# Substitutions in a minibinder against a *Ralstonia* heme-binding beta-barrel domain-containing protein

Target sequence: LRVASSILVMNRSSIHGADHITRLRTIGCHDLGKDQYFEKIVITDGPSATNASEQDLVSVSYHQQVFRKSDNKLFHDQVGYWIWDRKNNMIIDSFCIPRGVCATAEGRLKSQNAFNVSTSGPFAEHSFMQKHGKTHDFSIDLSLNQDGTLTYSQKTSLTIYGKQFVHIDSSTLRKKSEM

Starting minibinder: VALQIEYDPETGELVPASPGALLEPDDSLDDAGQFERAYREFREVAERYGVDPDAPGFENRFLRFAYQALY

The predicted pose of the binder on its target:
């Protein structure tokens, strides 16, 4: 079963359990160079929910942190849920970053262990970000591989200083074998 | 206050010194003015390290720098 189900049960331990994976950021169309960043994603069981007869939701929560290798400074922090609506066979990714940007992306399973989601509605952004770093679109392809590694490829479109910019990046993370 | 830019000799890239290392916004300027101020400083630092500010794609390198400082 299914990237959403596999992801939902992948981290059976608590938030800082042995099941999170840290991996270097190595690929992106705007990459400043190989091995400049490493990251950690902690995935934890989330709640289930129903909405009358219309939705049957199961979820995991995730916390992604991306650090620059040279000085270990935290450059990106993201908290969200990966949600599977089993009734409508829909995948939902709802997230925020600590710069006051939140979004919901939706899509479907690509296979038992892979999904793709993209935003179809507006971002919720604090006024500074709306003025100086307005986000237009986000999409992510995410796969849980046979060897237990997690691979994602994502694309974010923004306007910065009135100029269009597209950030593309990808990563492969392996499950940490101990706590 | 000037842009806080560092040079990474391993990659040859200009990178933000820290998260949020953006030029203080000037509320009297429109987007074009904000861009011109920041871009000029970025170009000056590039020249100091031997990075060609007239190479194809240089504006995109600046925007990538700003993205890293912003996100």
């Amino acid at each position: 079963l299914r990237v959403a189900s596999s992801i939902l049960v992948m981290n059976r331990s608590s938030i800082h359990g042995a099941d999170h994976i840290t991996r270097l950021r190595t690929i992106g169309c705007h990459d400043l160079g190989k091995d400049q960043y490493f990251e950690k994603i902690v995935i934890t069981d989330g709640p289930s929910a129903t909405n009358a007869s219309e939705q049957d939701l199961v979820s995991v929560s995730y916390h992604q942190q991306v650090f620059r290798k040279s000085d270990n400074k935290l450059f990106h922090d993201q908290v969200g849920y990966w949600i599977w609506d089993r009734k409508n066979n829909m995948i939902i990714d709802s997230f925020c970053i600590p710069r006051g940007v939140c979004a919901t992306a939706e899509g479907r399973l690509k296979s038992q262990n892979a999904f793709n989601v993209s935003t179809s509605g507006p971002f919720a952004e604090h006024s500074f970000m709306q003025k100086h770093g307005k986000t237009h679109d986000f999409s992510i392809d995410l796969s849980l591989n046979q060897d237990g590694t997690l691979t994602y490829s994502q694309k974010t479109s923004l306007t910065i200083y009135g100029k269009q910019f597209v950030h593309i990046d990808s990563s492969t993370l392996r499950k940490k074998s101990e706590m | 206050v000037a842009l806080q830019i560092e040079y990474d000799p391993e990659t040859g890239e200009l990178v933000p010194a820290s998260p949020g290392a953006l030029l203080e916004p000037d509320d009297s300027l429109d987007d074009a003015g904000q861009f011109e101020r920041a871009y000029r400083e970025f170009r000056e630092v590039a020249e100091r390290y031997g990075v060609d500010p007239d190479a194809p794609g240089f504006e995109n390198r600046f925007l990538r720098f700003a993205y890293q400082a912003l996100y």

All structures and outcomes here are computed rather than measured, so every statement about binding is a prediction.

## Round 1: P19A and L63V

Binder P19, in a loop, rests on target F75, while L63, in the second helix, lies against target K163 and F165. With both shortened, the design ranks worse and the baseline stands. No reliable pose emerges, so lost nonpolar packing is only a possible explanation.

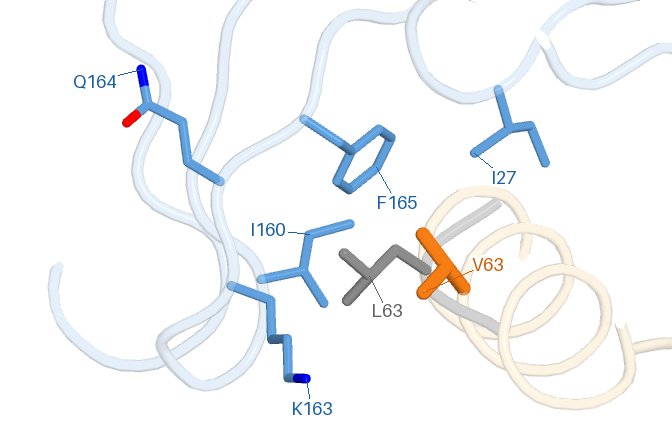
L63V near target I160, K163 and F165, with the old side chain gray, the new one orange and target residues blue. Dashes in these pictures mark polar contacts in a single prediction; only those that persist from model to model count as bonds in the text.

## Round 2: A17S, L23Y and E59R

The backbone of binder A17 hydrogen-bonds to target R68 and K73, while L23 and E59 graze target Y161 and K163, respectively. The combination is computed to be unfavorable and is dropped. Its placement is too uncertain to reveal a cause.

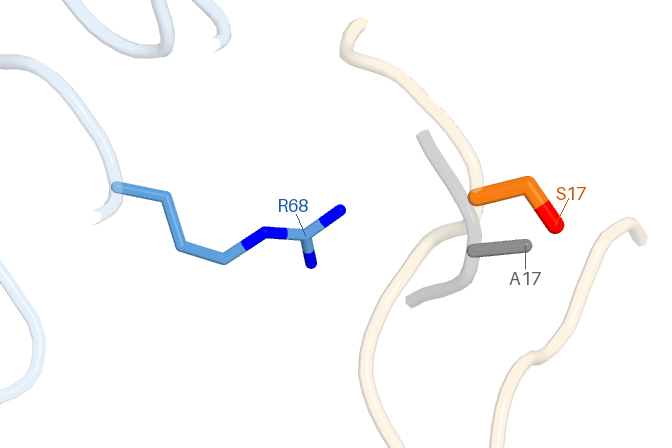
A17S beside target R68.

## Round 3: T11L

Binder loop residue T11 packs against target Q36 and hydrogen-bonds to it. Leucine ranks about the same and is not adopted. It keeps the packing without the hydrogen bond, which therefore seems dispensable.

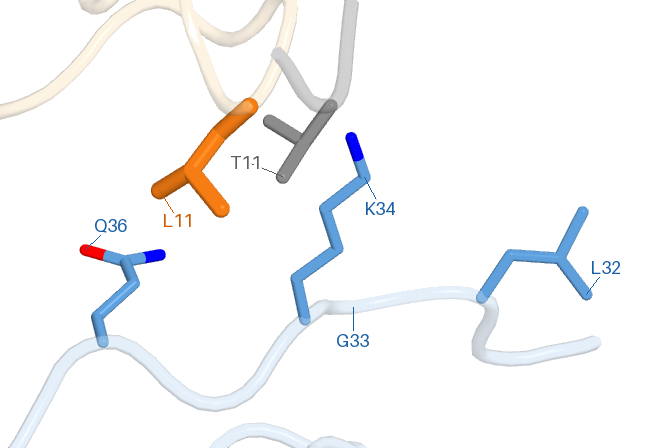
T11L with target L32, K34 and Q36.

## Round 4: A38M

A38, in the binder's first helix, touches target Y161. With methionine, the modelled interaction gets stronger, giving a new baseline. The longer, flexible side chain probably covers the aromatic ring more fully. Binder E6 also gains a salt bridge to target R68, and binder D31 a hydrogen bond to target H132, although some packing by binder P25, D31 and F62 is lost.

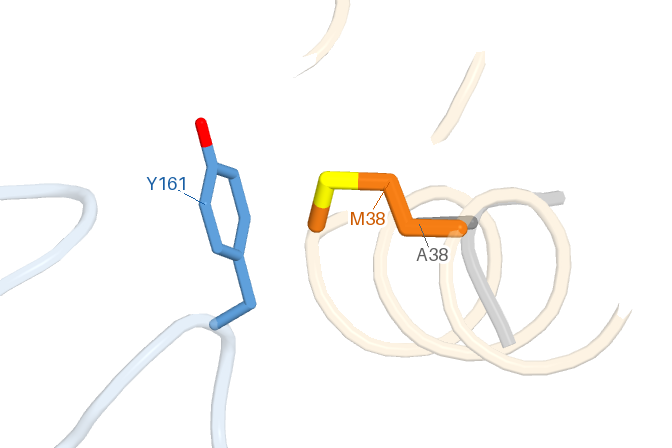
A38M beside target Y161.

## Round 5: L23P

Binder loop residue L23 has no persistent contact in this baseline. Proline ranks better and is carried forward. It only brushes target Y161, but binder P25 now packs on target H132 and Y161, and binder D8 hydrogen-bonds to target Q36. Proline restricts the backbone and may hold the loop in a useful shape.

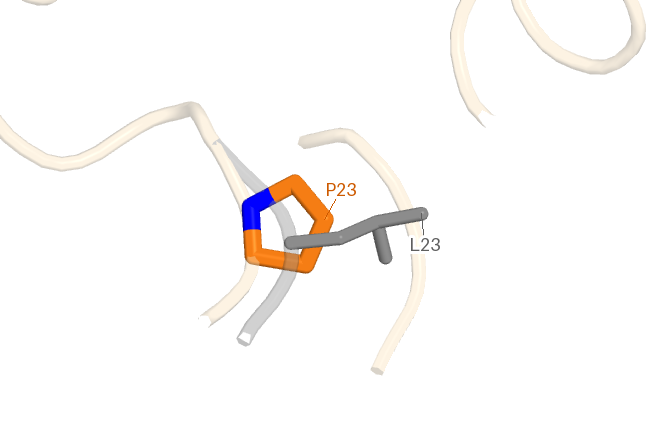
L23P, with no target residue near enough to draw.

## Round 6: E6D

E6, on the binder's first strand, forms a salt bridge with target R68. Aspartate leaves the ranking essentially unchanged, so glutamate stays. The shorter acid hardly reaches R68, suggesting that the bridge contributes little.

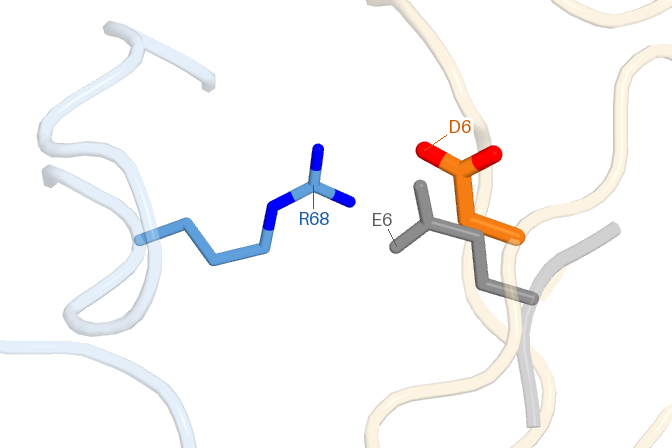
E6D beside target R68.

## Round 7: Q34N and Y71F

Binder Q34, in the first helix, lies against target Y161. The binder's terminal Y71 packs on target I97, M129 and L158 and hydrogen-bonds to T135 and, through its backbone, H76. The pair is computed to be favorable and enters the baseline.

N34 still meets target Y161, though binder P25 no longer does. F71 keeps its contacts with target H76, M129 and L158, gains G133, and loses I97 and T135. This largely nonpolar patch may suit a ring without a hydroxyl, but neither substitution can be credited alone.

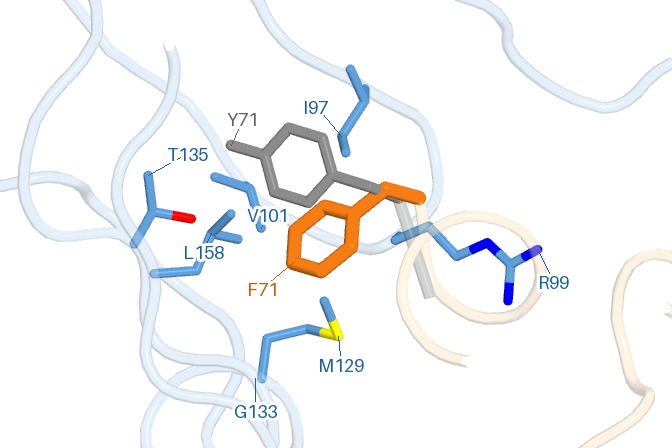
Y71F among target I97, M129, G133, T135 and L158.

## Round 8: L63N

Binder L63 packs against target K163 and F165. Asparagine makes the modelled interaction much weaker and is discarded. N63 retains only F165, and despite some new contacts elsewhere, binder P25, D31 and F35 lose theirs with target F128, H132 and Y161, respectively. A small polar amide is probably a poor partner for an aromatic ring and the hydrocarbon stem of lysine.

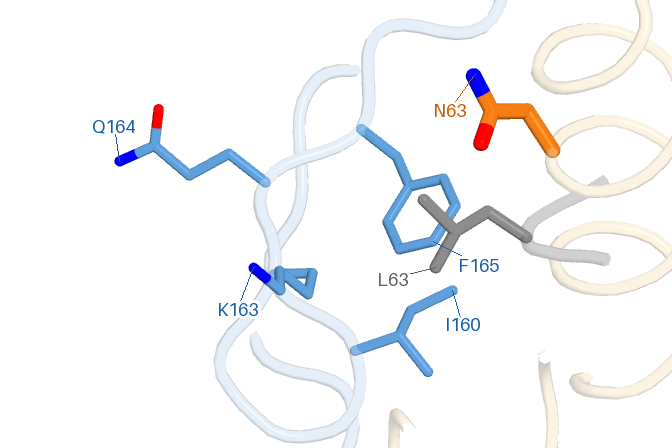
L63N with target I160, K163 and F165.

## Round 9: N60E

N60, in the binder's second helix, rests on target F165. Glutamate is computed to be roughly neutral and is not kept. It touches the same ring, and its charge finds no evident partner.

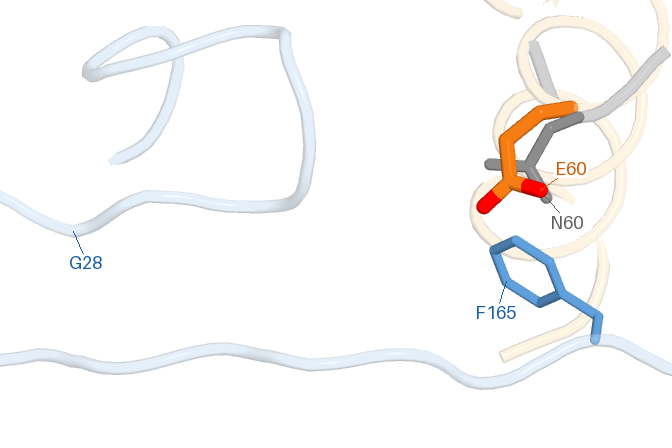
N60E near target G28 and F165.

## Round 10: Q68R

Binder Q68, late in the second helix, skims target Y37 and F75. Arginine ranks about level with the baseline, which stands. Although binder F71 regains target I97, the arginine remains as marginal as the glutamine, which may explain the indifference.

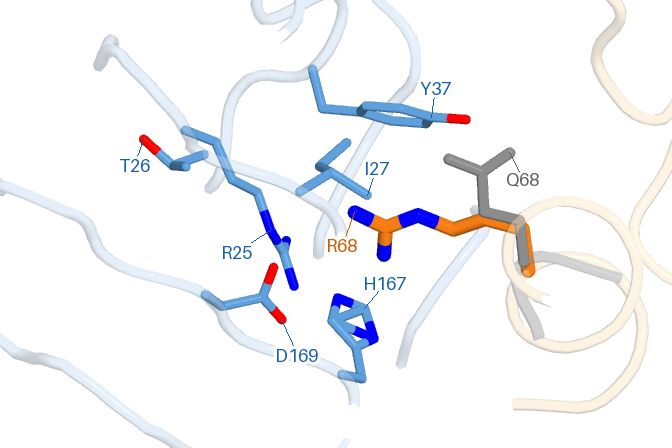
Q68R near target I27, Y37, H167 and D169.

## Round 11: N60L

Leucine now replaces binder N60 against target F165. The modelled interaction hardly changes, and asparagine stays. Amide, acid and hydrocarbon all make this contact, so the position appears tolerant.

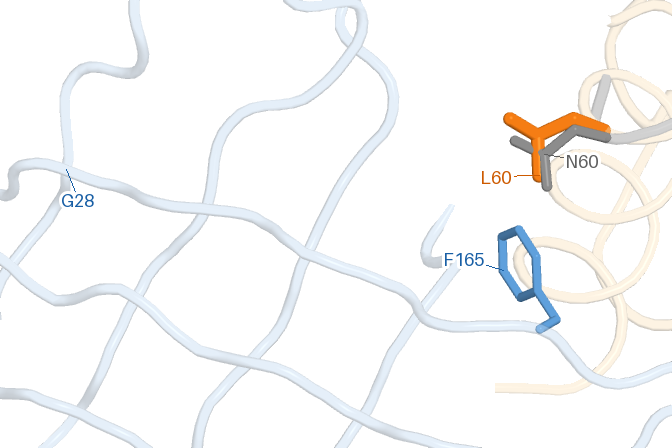
N60L near target G28 and F165.

## Round 12: D8Q

D8, on the binder's first strand, now only brushes target Q36. Glutamine ranks much the same and is set aside. It makes no lasting contact, consistent with a peripheral position. Binder E6 also approaches the like-charged target D71, with no apparent net cost.

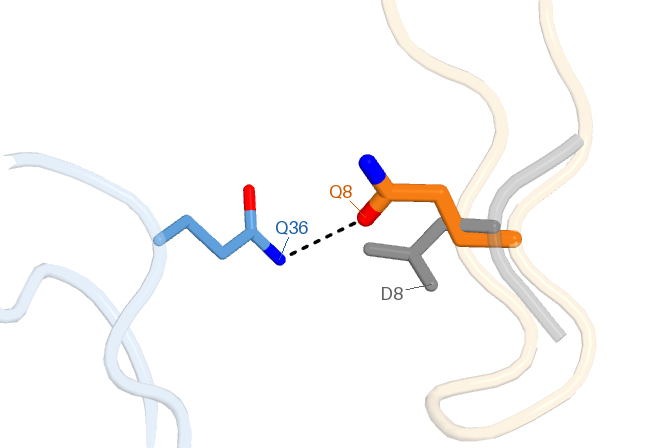
D8Q beside target Q36.

## Round 13: M38A

Binder M38, which lies on target Y161, reverts to alanine. The design ranks far worse, so methionine remains. A38 holds no steady contact here, and binder F71 slips from target G133. New packing by binder L22, L70 and F71 does not compensate. Together with round 4, this suggests that the position needs enough reach to cover the tyrosine.

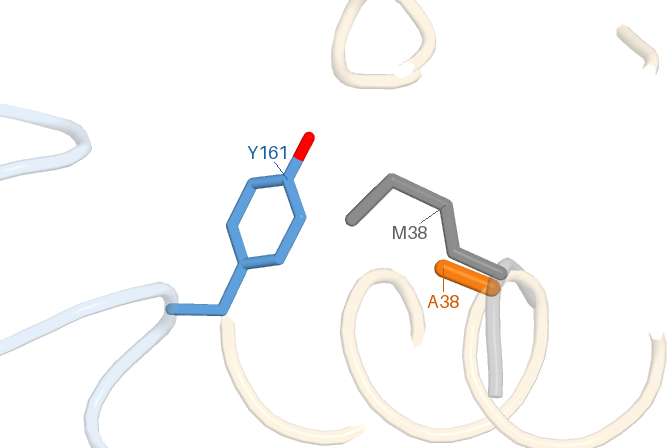
M38A beside target Y161.

## Round 14: N60E and R64G

Binder N60 and R64, a helical turn apart, both pack on target F165. The double substitution is computed to make little difference and is not retained. E60 and G64 merely graze that ring and nearby target loop residues, while binder Q68 gains a hydrogen bond to target Y37. Either the original packing matters little or the new bond offsets its loss.

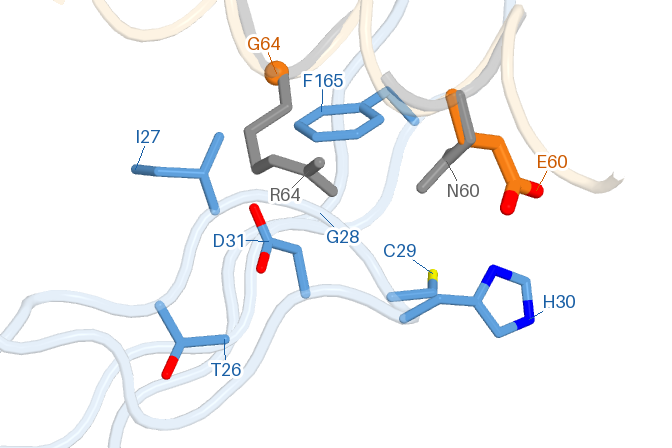
R64G and N60E near target I27, C29, H30 and F165.

## Round 15: V15E, D31K and N34L

Binder V15, on the second strand, lightly touches target Q36 and R68. In the binder's first helix, D31 hydrogen-bonds to target H132, and both D31 and N34 pack on target Y161. The set is computed to be strongly unfavorable, and the baseline holds.

E15 gains a salt bridge to target R68, L34 keeps Y161, and the second helix adds some packing. However, K31 loses steady contact, and binder E59 loses its salt bridge to target K163. Charge reversal at position 31 is a plausible cause, though it is not tested alone.

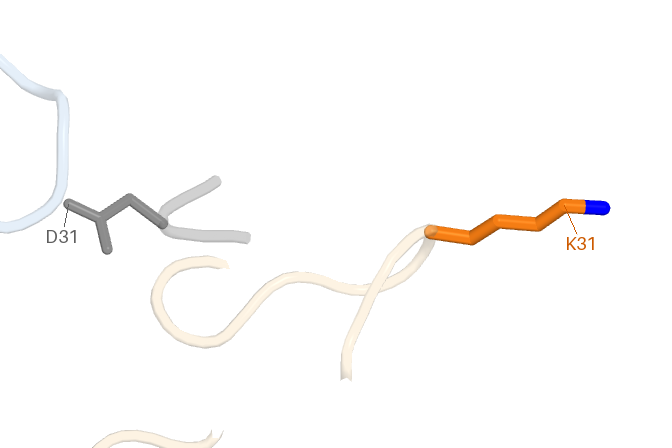
D31K, with the old binder laid onto the new pose and no target residue near enough to draw.

## Round 16: T11L, F42Y and N60E

Binder T11 packs on target K34 and Q36, and N60 on target F165, while F42, in the first helix, has no stable contact. The modelled interaction gets stronger, and all three substitutions are kept. L11 and E60 retain the same partners, and Y42 still has none, so the contacts do not explain the gain. T11L and N60E each made little difference earlier, leaving an indirect effect of F42Y or of the combination possible.

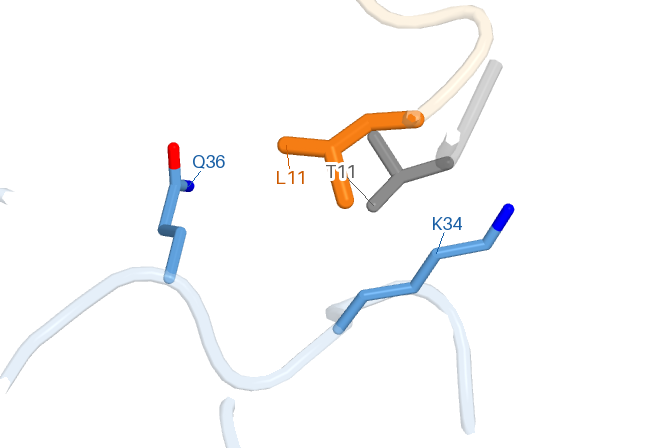
T11L with target K34 and Q36.

## The final design

The round 16 design is the best overall. It carries T11L, L23P, Q34N, A38M, F42Y, N60E and Y71F, ranks far better than the start, and has a confidently predicted interface.

Final minibinder: VALQIEYDPELGELVPASPGALPEPDDSLDDAGNFERMYREYREVAERYGVDPDAPGFEERFLRFAYQALF

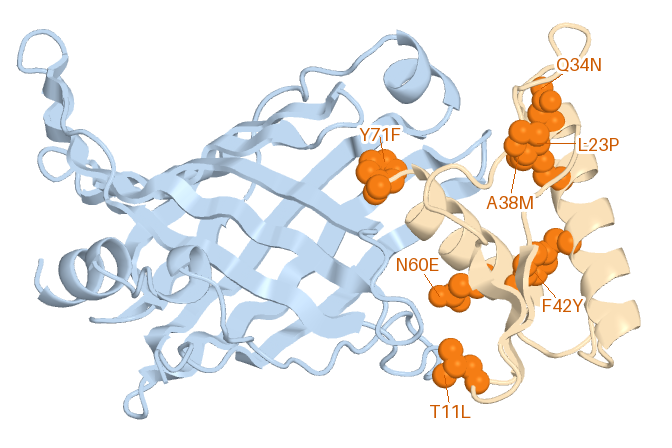
The final complex, with the target pale blue, the binder pale orange and side chains that differ from the start as orange spheres.

## What the target wants from a binder

The predictions favor nonpolar cover over target Y161, K163 and F165. The clearest requirements are a long side chain such as methionine at binder position 38 and a hydrophobic one such as leucine at 63. Binder N34, F35 and Y67 extend this packing, and an aromatic ring at 71 meets target M129 and L158.

The favored designs keep proline at binder position 23 and acids at 31 and 59, facing target H132 and K163, though those acids are not tested singly. Backbone hydrogen bonds join binder residues 16–17 to target R68 and K73, and 69–71 to R99 and H76. Binder positions 6, 8, 11, 60 and 68 tolerate the substitutions tried.

The predictions argue against shrinking position 38 or making 63 small and polar and, less certainly, against shortening 19 and 63 together or placing positive charges at 31 and 59.